# A nanobody against a Rhizobium ProQ/FinO domain protein

Our target is a ProQ/FinO domain-containing protein from Rhizobium sp. MHM7A: MRRSSLAWRRRMAKRLGQQDREAVLDFHKLLAKNHPQTFSDPASPVARLAPLKVGIHRDLCEKYPDVSKKTIRNFVNGYVYHPAYLRLTAVAQTNRIDLEGQVSGVVTEEQAQHSLALMEKHAAERKARQQSKSA

Our starting binder is this nanobody: EVQLVESGGGLVQAGGSLGLSCSASGLTSNYYNMGWYRQAPGKQREFVARIITERSIKYADTVKGRFTISRDNAKNTVYLQMNSLKPEDTAVYYCSSYDFIDGEYWGQGTLVTVSS

Here is the predicted structure of the unmutated complex.
């Protein structure tokens, strides 16, 4: 597992209870099994394959009605704000894919700027935590 | 479902000030950006201001120095403080939001009229 992926998982753990974390991991594994062209396995060294279709959360709710809306929301939040995903969406005109791996839109210039701003914020937060530990 | 509701529009004299607000509900995450656009009669909608994070704020050149965008994350509300208003600022002002999950949403708009 890459070091950045482990750090991300630890921050996610601070925001979710253990049962919620387990449900999200189980759902991620299910999605990687059922949609391997769209979602990489959680243990894969390739953390994210491509930007996702805007609104994919609604598609997931429709396809997995037996999975709680809370689990789906928590999964999508953790998935799309992961550092590896932000790097993919920081490049304008990159293709987005749907649940079937088909191209469904592109990253717009405005969306890439959104990703770059979040990457900057996360880097500043990481630096602040390192300085706090040293003090 | 995401809903955006603007308020604070009205009639104001040139040189005056007016504050707009936009409340968002139904958002999936705290990582959304919010912004303001405006549309004057007979013109295309134009960008006014956007806030992505406290360190990433952008203004249109025509409003820089006069308008200030800010947000209150606890209330999911974005504000546009408009100072030194000119008749050219007359427009319907639209709130917008975007994140990776919910996509792009627009409010219904609030009218600002600046009299000379």
């Amino acid at each position: 597992m890459r070091r950045s992926s482990l750090a991300w998982r630890r921050r996610m753990a601070k925001r979710l209870g253990q049962q919620d974390r387990e449900a999200v991991l189980d759902f991620h594994k299910l999605l990687a099994k059922n949609h391997p062209q769209t979602f990489s396995d959680p243990a894969s060294p390739v953390a994210r394959l491509a930007p996702l279709k805007v609104g994919i959360h609604r598609d997931l709710c429709e396809k997995y009605p037996d999975v709680s809306k809370k689990t789906i929301r928590n999964f999508v939040n953790g998935y799309v704000y992961h550092p590896a995903y932000l790097r993919l969406t920081a490049v304008a005109q990159t293709n987005r894919i749907d649940l079937e791996g088909q191209v469904s839109g592109v990253v717009t210039e405005e969306q890439a700027q959104h990703s770059l701003a979040l990457m900057e914020k996360h880097a500043a937060e990481r630096k602040a935590r390192q300085q706090s530990k040293s003090a | 479902e995401v809903q955006l509701v603007e308020s604070g529009g009205g009639l104001v004299q040139a040189g005056g000030s007016l504050g707009l607000s936009c409340s968002a509900s139904g958002l999936t995450s705290n990582y959304y950006n919010m912004g303001w656009y405006r549309q004057a009669p007979g013109k295309q909608r134009e960008f006014v201001a956007r806030i992505i994070t406290e360190r990433s704020i952008k203004y249109a050149d025509t409003v820089k120095g006069r308008f200030t965008i800010s947000r209150d994350n606890a209330k999911n509300t974005v504000y546009l403080q408009m100072n030194s208003l000119k008749p050219e600022d007359t427009a319907v002002y639209y709130c917008s939001s975007y994140d990776f999950i919910d996509g792009e949403y627009w409010g219904q708009g609030t009218l600002v009229t600046v009299s000379s």

Residues are numbered sequentially along each chain, without an antibody numbering scheme. Every structure and effect here comes from computer modelling and scoring of the interface, and none has been measured in a laboratory.

The site is mostly helical. Target residues V80, Y81, Y85 and L86 form a hydrophobic patch beside H114, and the nanobody's CDR3 loop places F100 there. Next door, binder I101 makes a main-chain hydrogen bond with target G55. CDR1 lies across target R73, Y81, H114 and L118, while CDR2 reaches target E110, H114, A117 and K121.

Each candidate is built from the best design so far, which we call the baseline, and is compared with it. All replacements are in the binder.

## The CDR2 and CDR3 loops

We begin with T53V, D102N and G103Q together, and the candidate is predicted to bind far more weakly. In the baseline, T53 rests against target K121, while D102 and G103 only graze target R58 and V54. The candidate cannot be placed reliably on the target, so we have no new contacts to read and cannot single out a replacement. We keep the starting design.

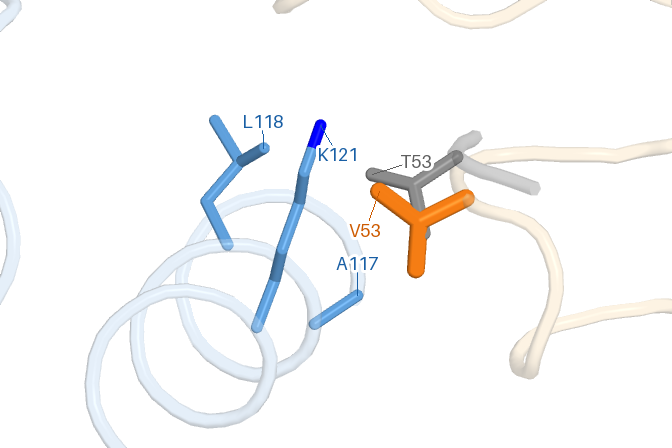
T53V, with the old side chain in gray, the new one in orange, and target A117, L118 and K121 in blue. These views use one predicted model apiece and draw its polar contacts as dashes; the text goes by what most predictions agree on, which may be fewer bonds.

With F100L, predicted affinity rises sharply. Phenylalanine contacts target V80, Y81, Y85, L86, H114 and S115. Leucine keeps most of these and trades S115 for T89, though the backbone hydrogen bond to Y81 goes. Elsewhere, binder S29 gains a hydrogen bond to target Y81, and binder R50 loses its salt bridge to target E110. A smaller, more flexible hydrophobic side chain may settle into this patch better than a flat ring. F100L enters the baseline.

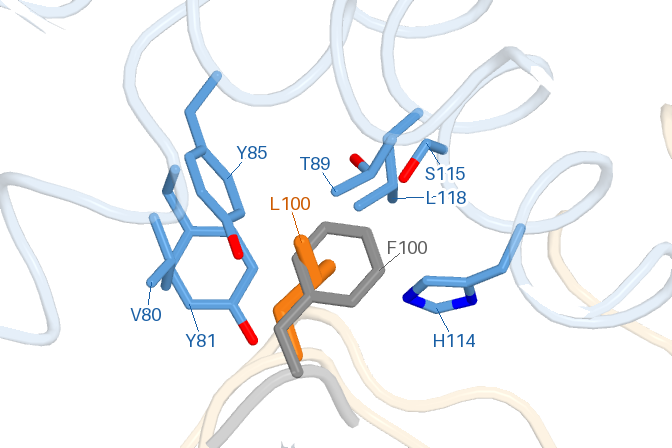
F100L among target V80, Y81, Y85, T89 and H114.

The S56N candidate comes out about level in the prediction. Serine just brushes target A117, whereas asparagine lies against it. Binder Y37 gains a hydrogen bond to target E110, but binder I101 loses contact with target V80. These small changes may cancel, or simply matter little. We keep serine.

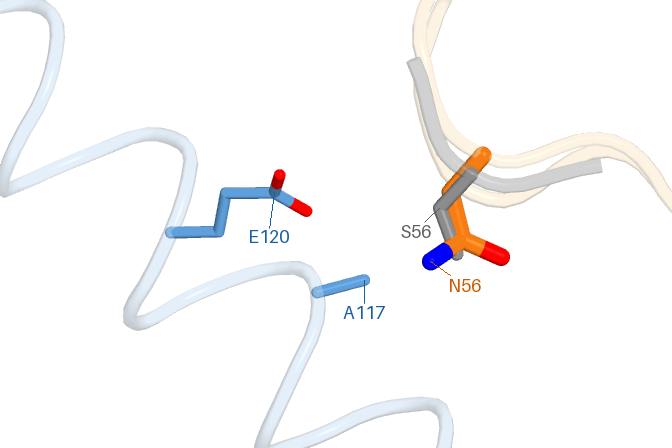
S56N beside target A117 and E120.

## Around target Y81 and H114

Now take Y31H, Y32V and Y98Q together: this candidate is expected to be a stronger binder. H31 does what the tyrosine did, touching target Y81 and L118 and bonding through its backbone to target H114. Position 32 stays at the margin, and Q98 only skims target Q111 and H114, where Y98 made close contact.

Around them, binder N33 switches its hydrogen bond from target H114 to E110, binder R50 recovers its salt bridge, and binder T53 reaches target A117, while S29 loses its bond to target Y81. Removing bulky rings may let the neighbours settle, but we cannot credit any one replacement. All three go into the baseline.

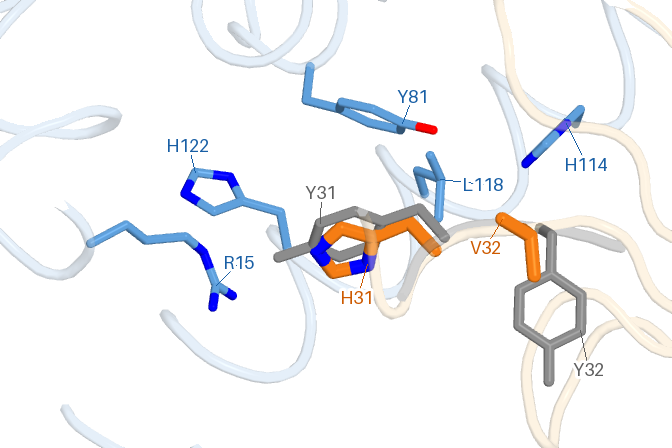
Y31H and Y32V near target Y81, H114 and L118.

S29K comes out behind in the prediction. The small serine sits against target Y81, whereas lysine finds no lasting partner, and binder L100 loses contact with target V80. A long, charged chain probably fits poorly so close to the target's ring. Serine stays.

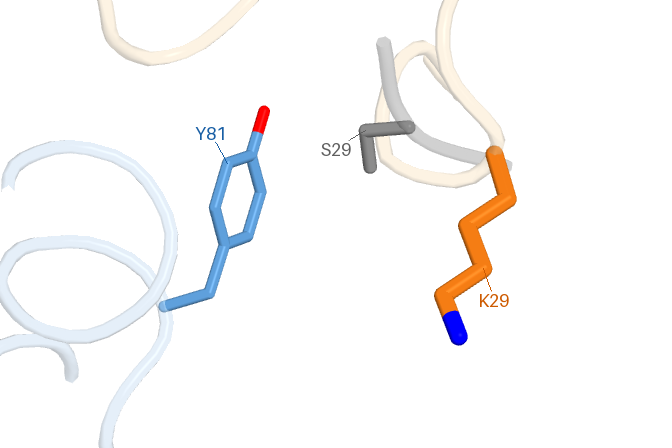
S29K next to target Y81.

With L100I, the nanobody is predicted to bind much more weakly. In this baseline, leucine touches target V80, Y81 and H114. Isoleucine keeps V80 and Y81 but misses H114, and a salt bridge between binder D102 and target R73 also disappears. These side chains are isomers, so shape is the likely cause: isoleucine branches right beside the backbone, leucine one carbon farther out. We retain leucine.

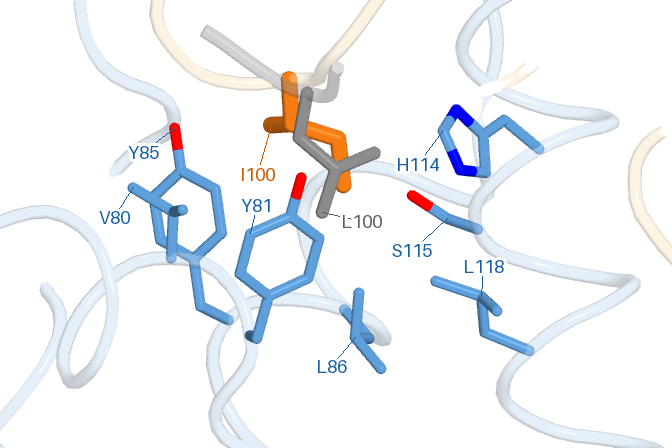
L100I with target V80, Y81, Y85, L86 and H114.

## Along the target helix from E110 to K121

The R50I candidate is inferior by the score. Arginine forms a salt bridge with target E110 and a hydrogen bond with target Q113, while the shorter, nonpolar isoleucine holds on to nothing. Binder T28 and S29 gain contacts, but binder H31, N33 and D102 lose polar ones. Since F100L came out ahead while losing the same salt bridge, the cost here may reflect these wider losses too. R50 remains.

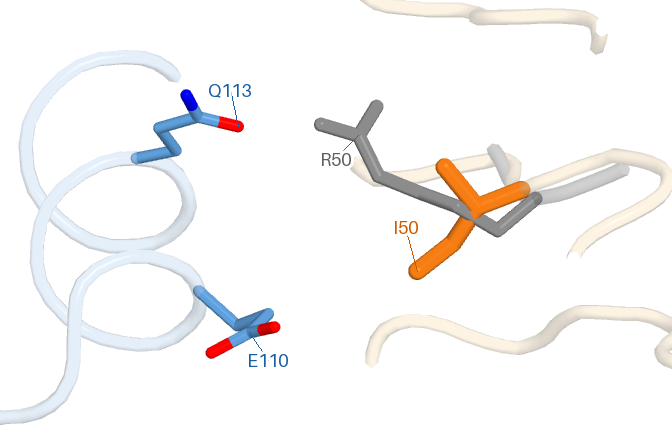
R50I facing target E110 and Q113.

When we make Q98F, predicted affinity falls steeply. Glutamine lightly touches target Q111 and H114, whereas phenylalanine presses against target E110. Binder N33 loses its hydrogen bond to that glutamate, and binder T53 leaves target A117. A nonpolar ring is a poor partner for a carboxylate, and it may disturb the polar contacts nearby. The baseline keeps glutamine.

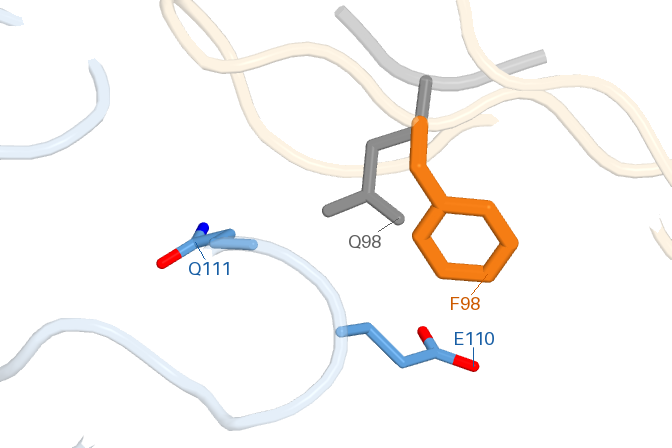
Q98F beside target E110 and Q111.

I52F is expected to give a weaker binder. Isoleucine lies on target H114 and A117, and phenylalanine extends that footprint to L118 and K121. Yet binder N33, T53 and L100 lose their respective contacts with target E110, A117 and V80. The larger ring seems to gain its contacts at the expense of the rest of the interface. We stay with isoleucine.

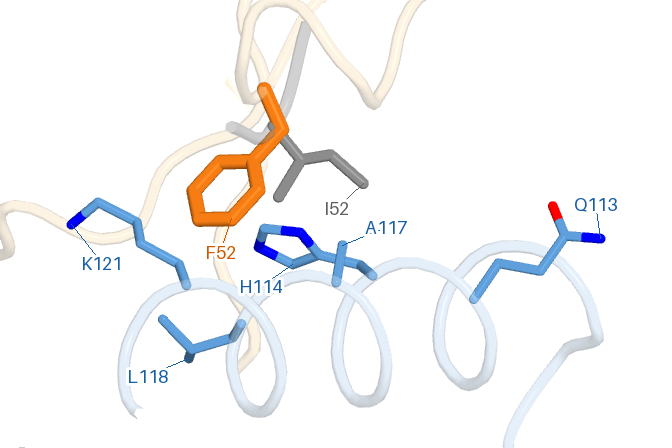
I52F along target H114, A117, L118 and K121.

The L100Y candidate comes out far behind in the prediction. Leucine touches target V80, Y81 and H114, but tyrosine leaves V80 and Y81 to lie against Q111 and H114. Binder R50 loses its salt bridge, and binder N33 and T53 lose packing contacts. A large ring with a polar tip apparently cannot sit where leucine does, and we do not carry it forward.

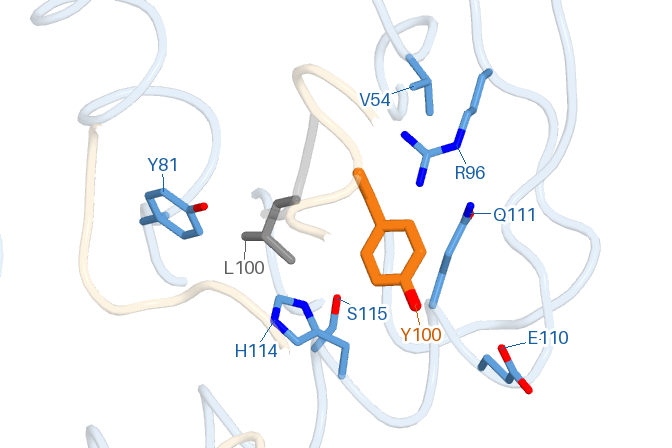
L100Y among target Y81, Q111, H114 and S115.

Next, Q98N, D99I and L100Q arrive together, and the candidate is far inferior by the score. Positions 98 and 99 make only glancing contacts before and after. Q100 gives up leucine's hydrophobic contacts and forms hydrogen bonds with target S115 and the backbone of target Q111. Binder E104 also ends up near target E110, bringing like charges together. Lost packing and repulsion are both plausible costs, but we cannot separate the replacements. None is kept.

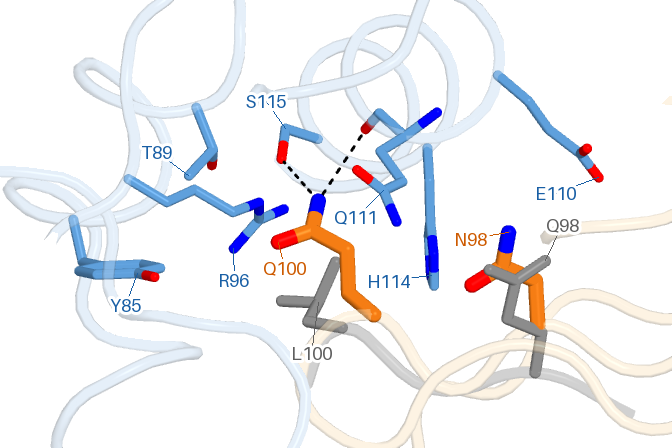
L100Q and Q98N near target E110, Q111, H114 and S115.

## Target H114 and the loops around it

With N33T, the candidate is predicted to bind more tightly. Asparagine bonds to target E110 and leans on H114, whereas threonine makes a hydrogen bond directly to H114. Nearby, binder T28 gains contact with target H57 and a backbone bond to target R73, and binder S29 bonds to target Y81 again.

In exchange, the salt bridges of binder R50 and D102 go, as does the backbone bond from binder H31 to target H114. A short side chain able to bond with that histidine may help CDR1 sit better overall. N33T joins the baseline.

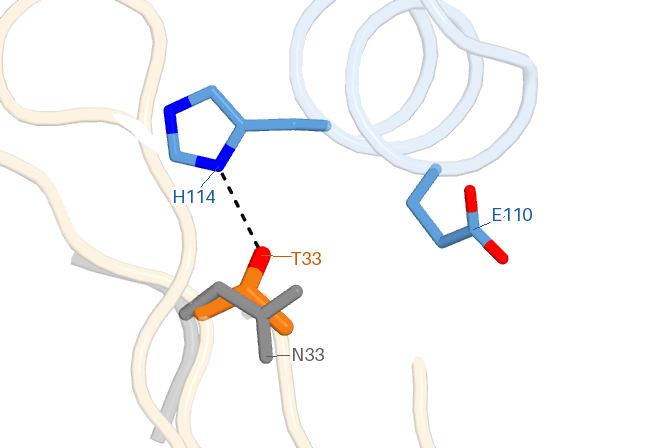
N33T with target E110 and H114.

Combining V32G, I52T and D102F makes predicted affinity fall a long way. In the baseline, I52 covers target Q113, H114 and A117, while V32 and D102 hardly reach target H114 and V54. Modelling gives no dependable arrangement for the new complex, so contacts cannot explain the result or assign it to one replacement. The baseline stands.

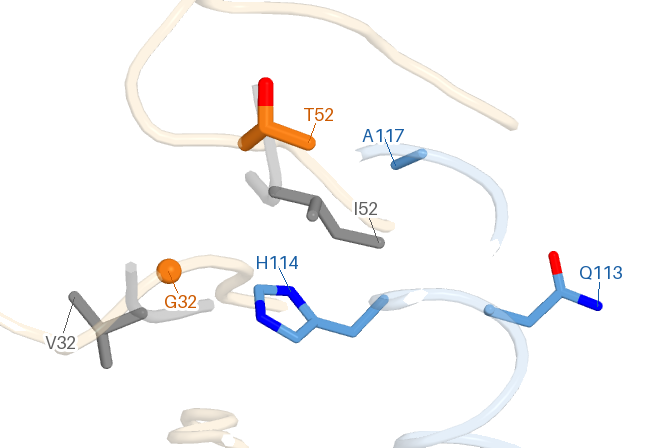
I52T and V32G near target Q113, H114 and A117.

L100V is predicted to bind more weakly. Leucine now contacts target V80, Y81, Y85, Q111 and H114, with a backbone hydrogen bond to Y81. Valine keeps only H114. Binder Q98 also loses a hydrogen bond to target Q111, and binder I101 loses contact with target Y81. Valine is hydrophobic, but probably too short to span the patch. Leucine stays.

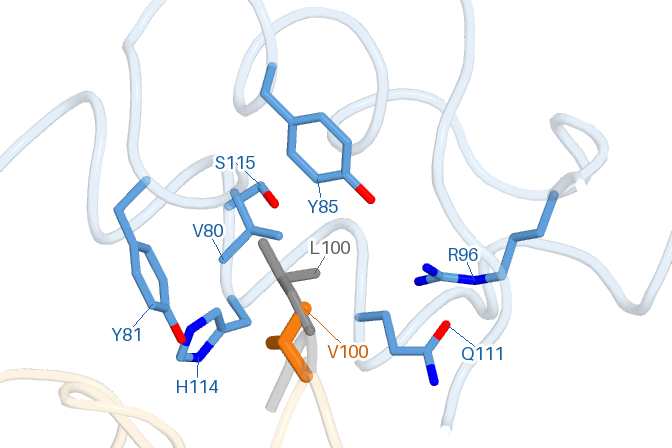
L100V among target V80, Y81, Y85, Q111 and H114.

The D99E candidate is expected to be a much weaker binder. Aspartate only grazes target Y81, Q111 and H114, and glutamate grazes H114 alone. However, the nanobody moves on the target. Binder T28 and N30 lose backbone bonds to target R73 and N77, although binder H31 and R50 regain their earlier polar contacts. Direct contacts at position 99 do not explain so large an effect; perhaps aspartate helps hold the loop's shape. We keep D99.

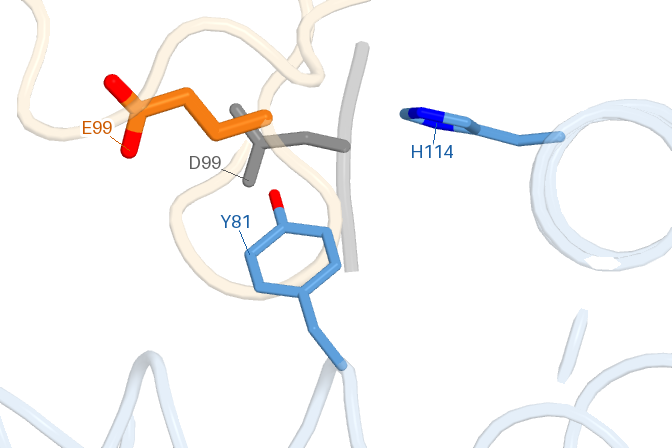
D99E near target Y81 and H114.

Together, T28E, H31I and T53Q come out far behind in the prediction. T28 touches target H57 and makes backbone bonds to target R73 and N77, whereas E28 scarcely meets R73. I31 keeps target Y81 but loses L118. Q53 exchanges packing against target A117 and K121 for a hydrogen bond to K121.

The nanobody shifts, gaining some contacts along the target's H114 helix while binder S29 and N30 lose hydrogen bonds. A loosened CDR1 may be responsible, though no replacement is tested alone. We adopt none of them.

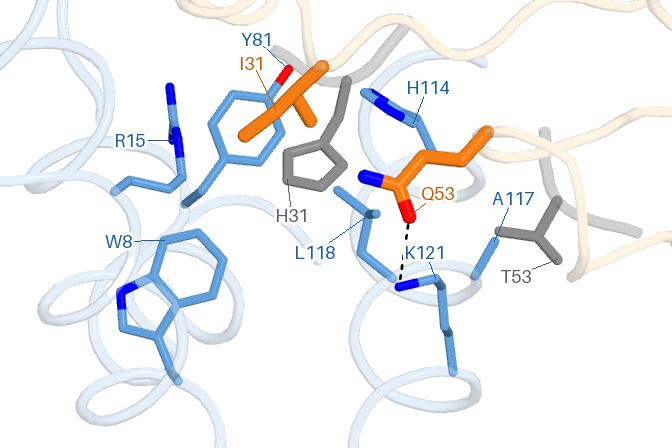
H31I and T53Q with target Y81, A117, L118 and K121.

With T33V, predicted affinity falls sharply. Valine is close to threonine in size and shape, with a methyl group in place of the hydroxyl. It still touches target H114, but its side chain cannot form the hydrogen bond. Binder I52, T53 and Q98 also lose interactions with target Q113, A117 and Q111, which suggests that the hydroxyl helps position the nanobody along this helix. Threonine remains.

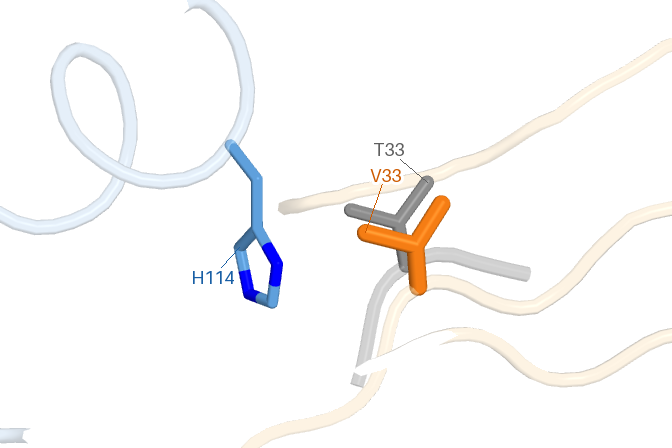
T33V beside target H114.

## The whole interface

The best design overall carries Y31H, Y32V, N33T, Y98Q and F100L. It is predicted to bind far more tightly than the starting nanobody, and its interface is modelled with confidence.

Here is its sequence: EVQLVESGGGLVQAGGSLGLSCSASGLTSNHVTMGWYRQAPGKQREFVARIITERSIKYADTVKGRFTISRDNAKNTVYLQMNSLKPEDTAVYYCSSQDLIDGEYWGQGTLVTVSS

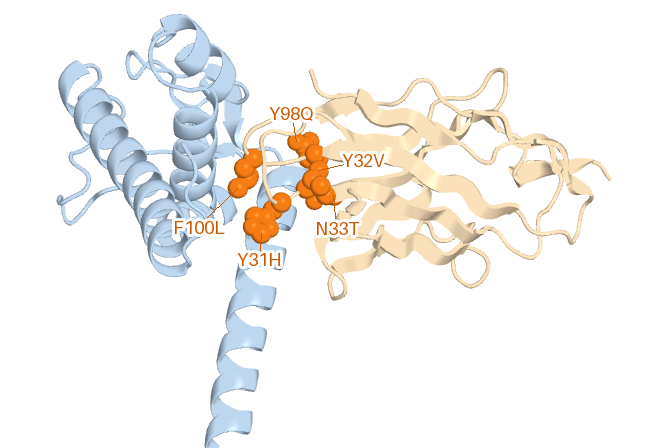
The final complex, with the target in pale blue, the binder in pale orange, and the side chains that differ from the start as orange spheres.

So what does this target want from a binder? At position 100, the predictions favor leucine, reaching across target V80, Y81, Y85 and H114. Aromatic rings and side chains that branch beside the backbone both fare worse. Alongside it, binder I101 adds hydrophobic contact and a main-chain bond to target G55, though no candidate tests an alternative.

Facing the target's H114 helix, the predictions favor a small hydroxyl-bearing threonine at binder position 33, polar glutamine over phenylalanine at 98, and isoleucine over phenylalanine at 52. They also prefer arginine to isoleucine at 50, although its salt bridge is absent from the final model. In CDR1, binder residues 27 to 31 form hydrogen bonds with target R73, N77 and Y81, many through the backbone, and small serine is preferred to lysine at 29.

The predictions argue against putting a nonpolar ring on target E110, or adding bulk that costs neighbouring residues their contacts. They also warn against assuming that a similar side chain will serve: isoleucine for leucine at 100, valine for threonine at 33 and glutamate for aspartate at 99 each carry a large predicted cost.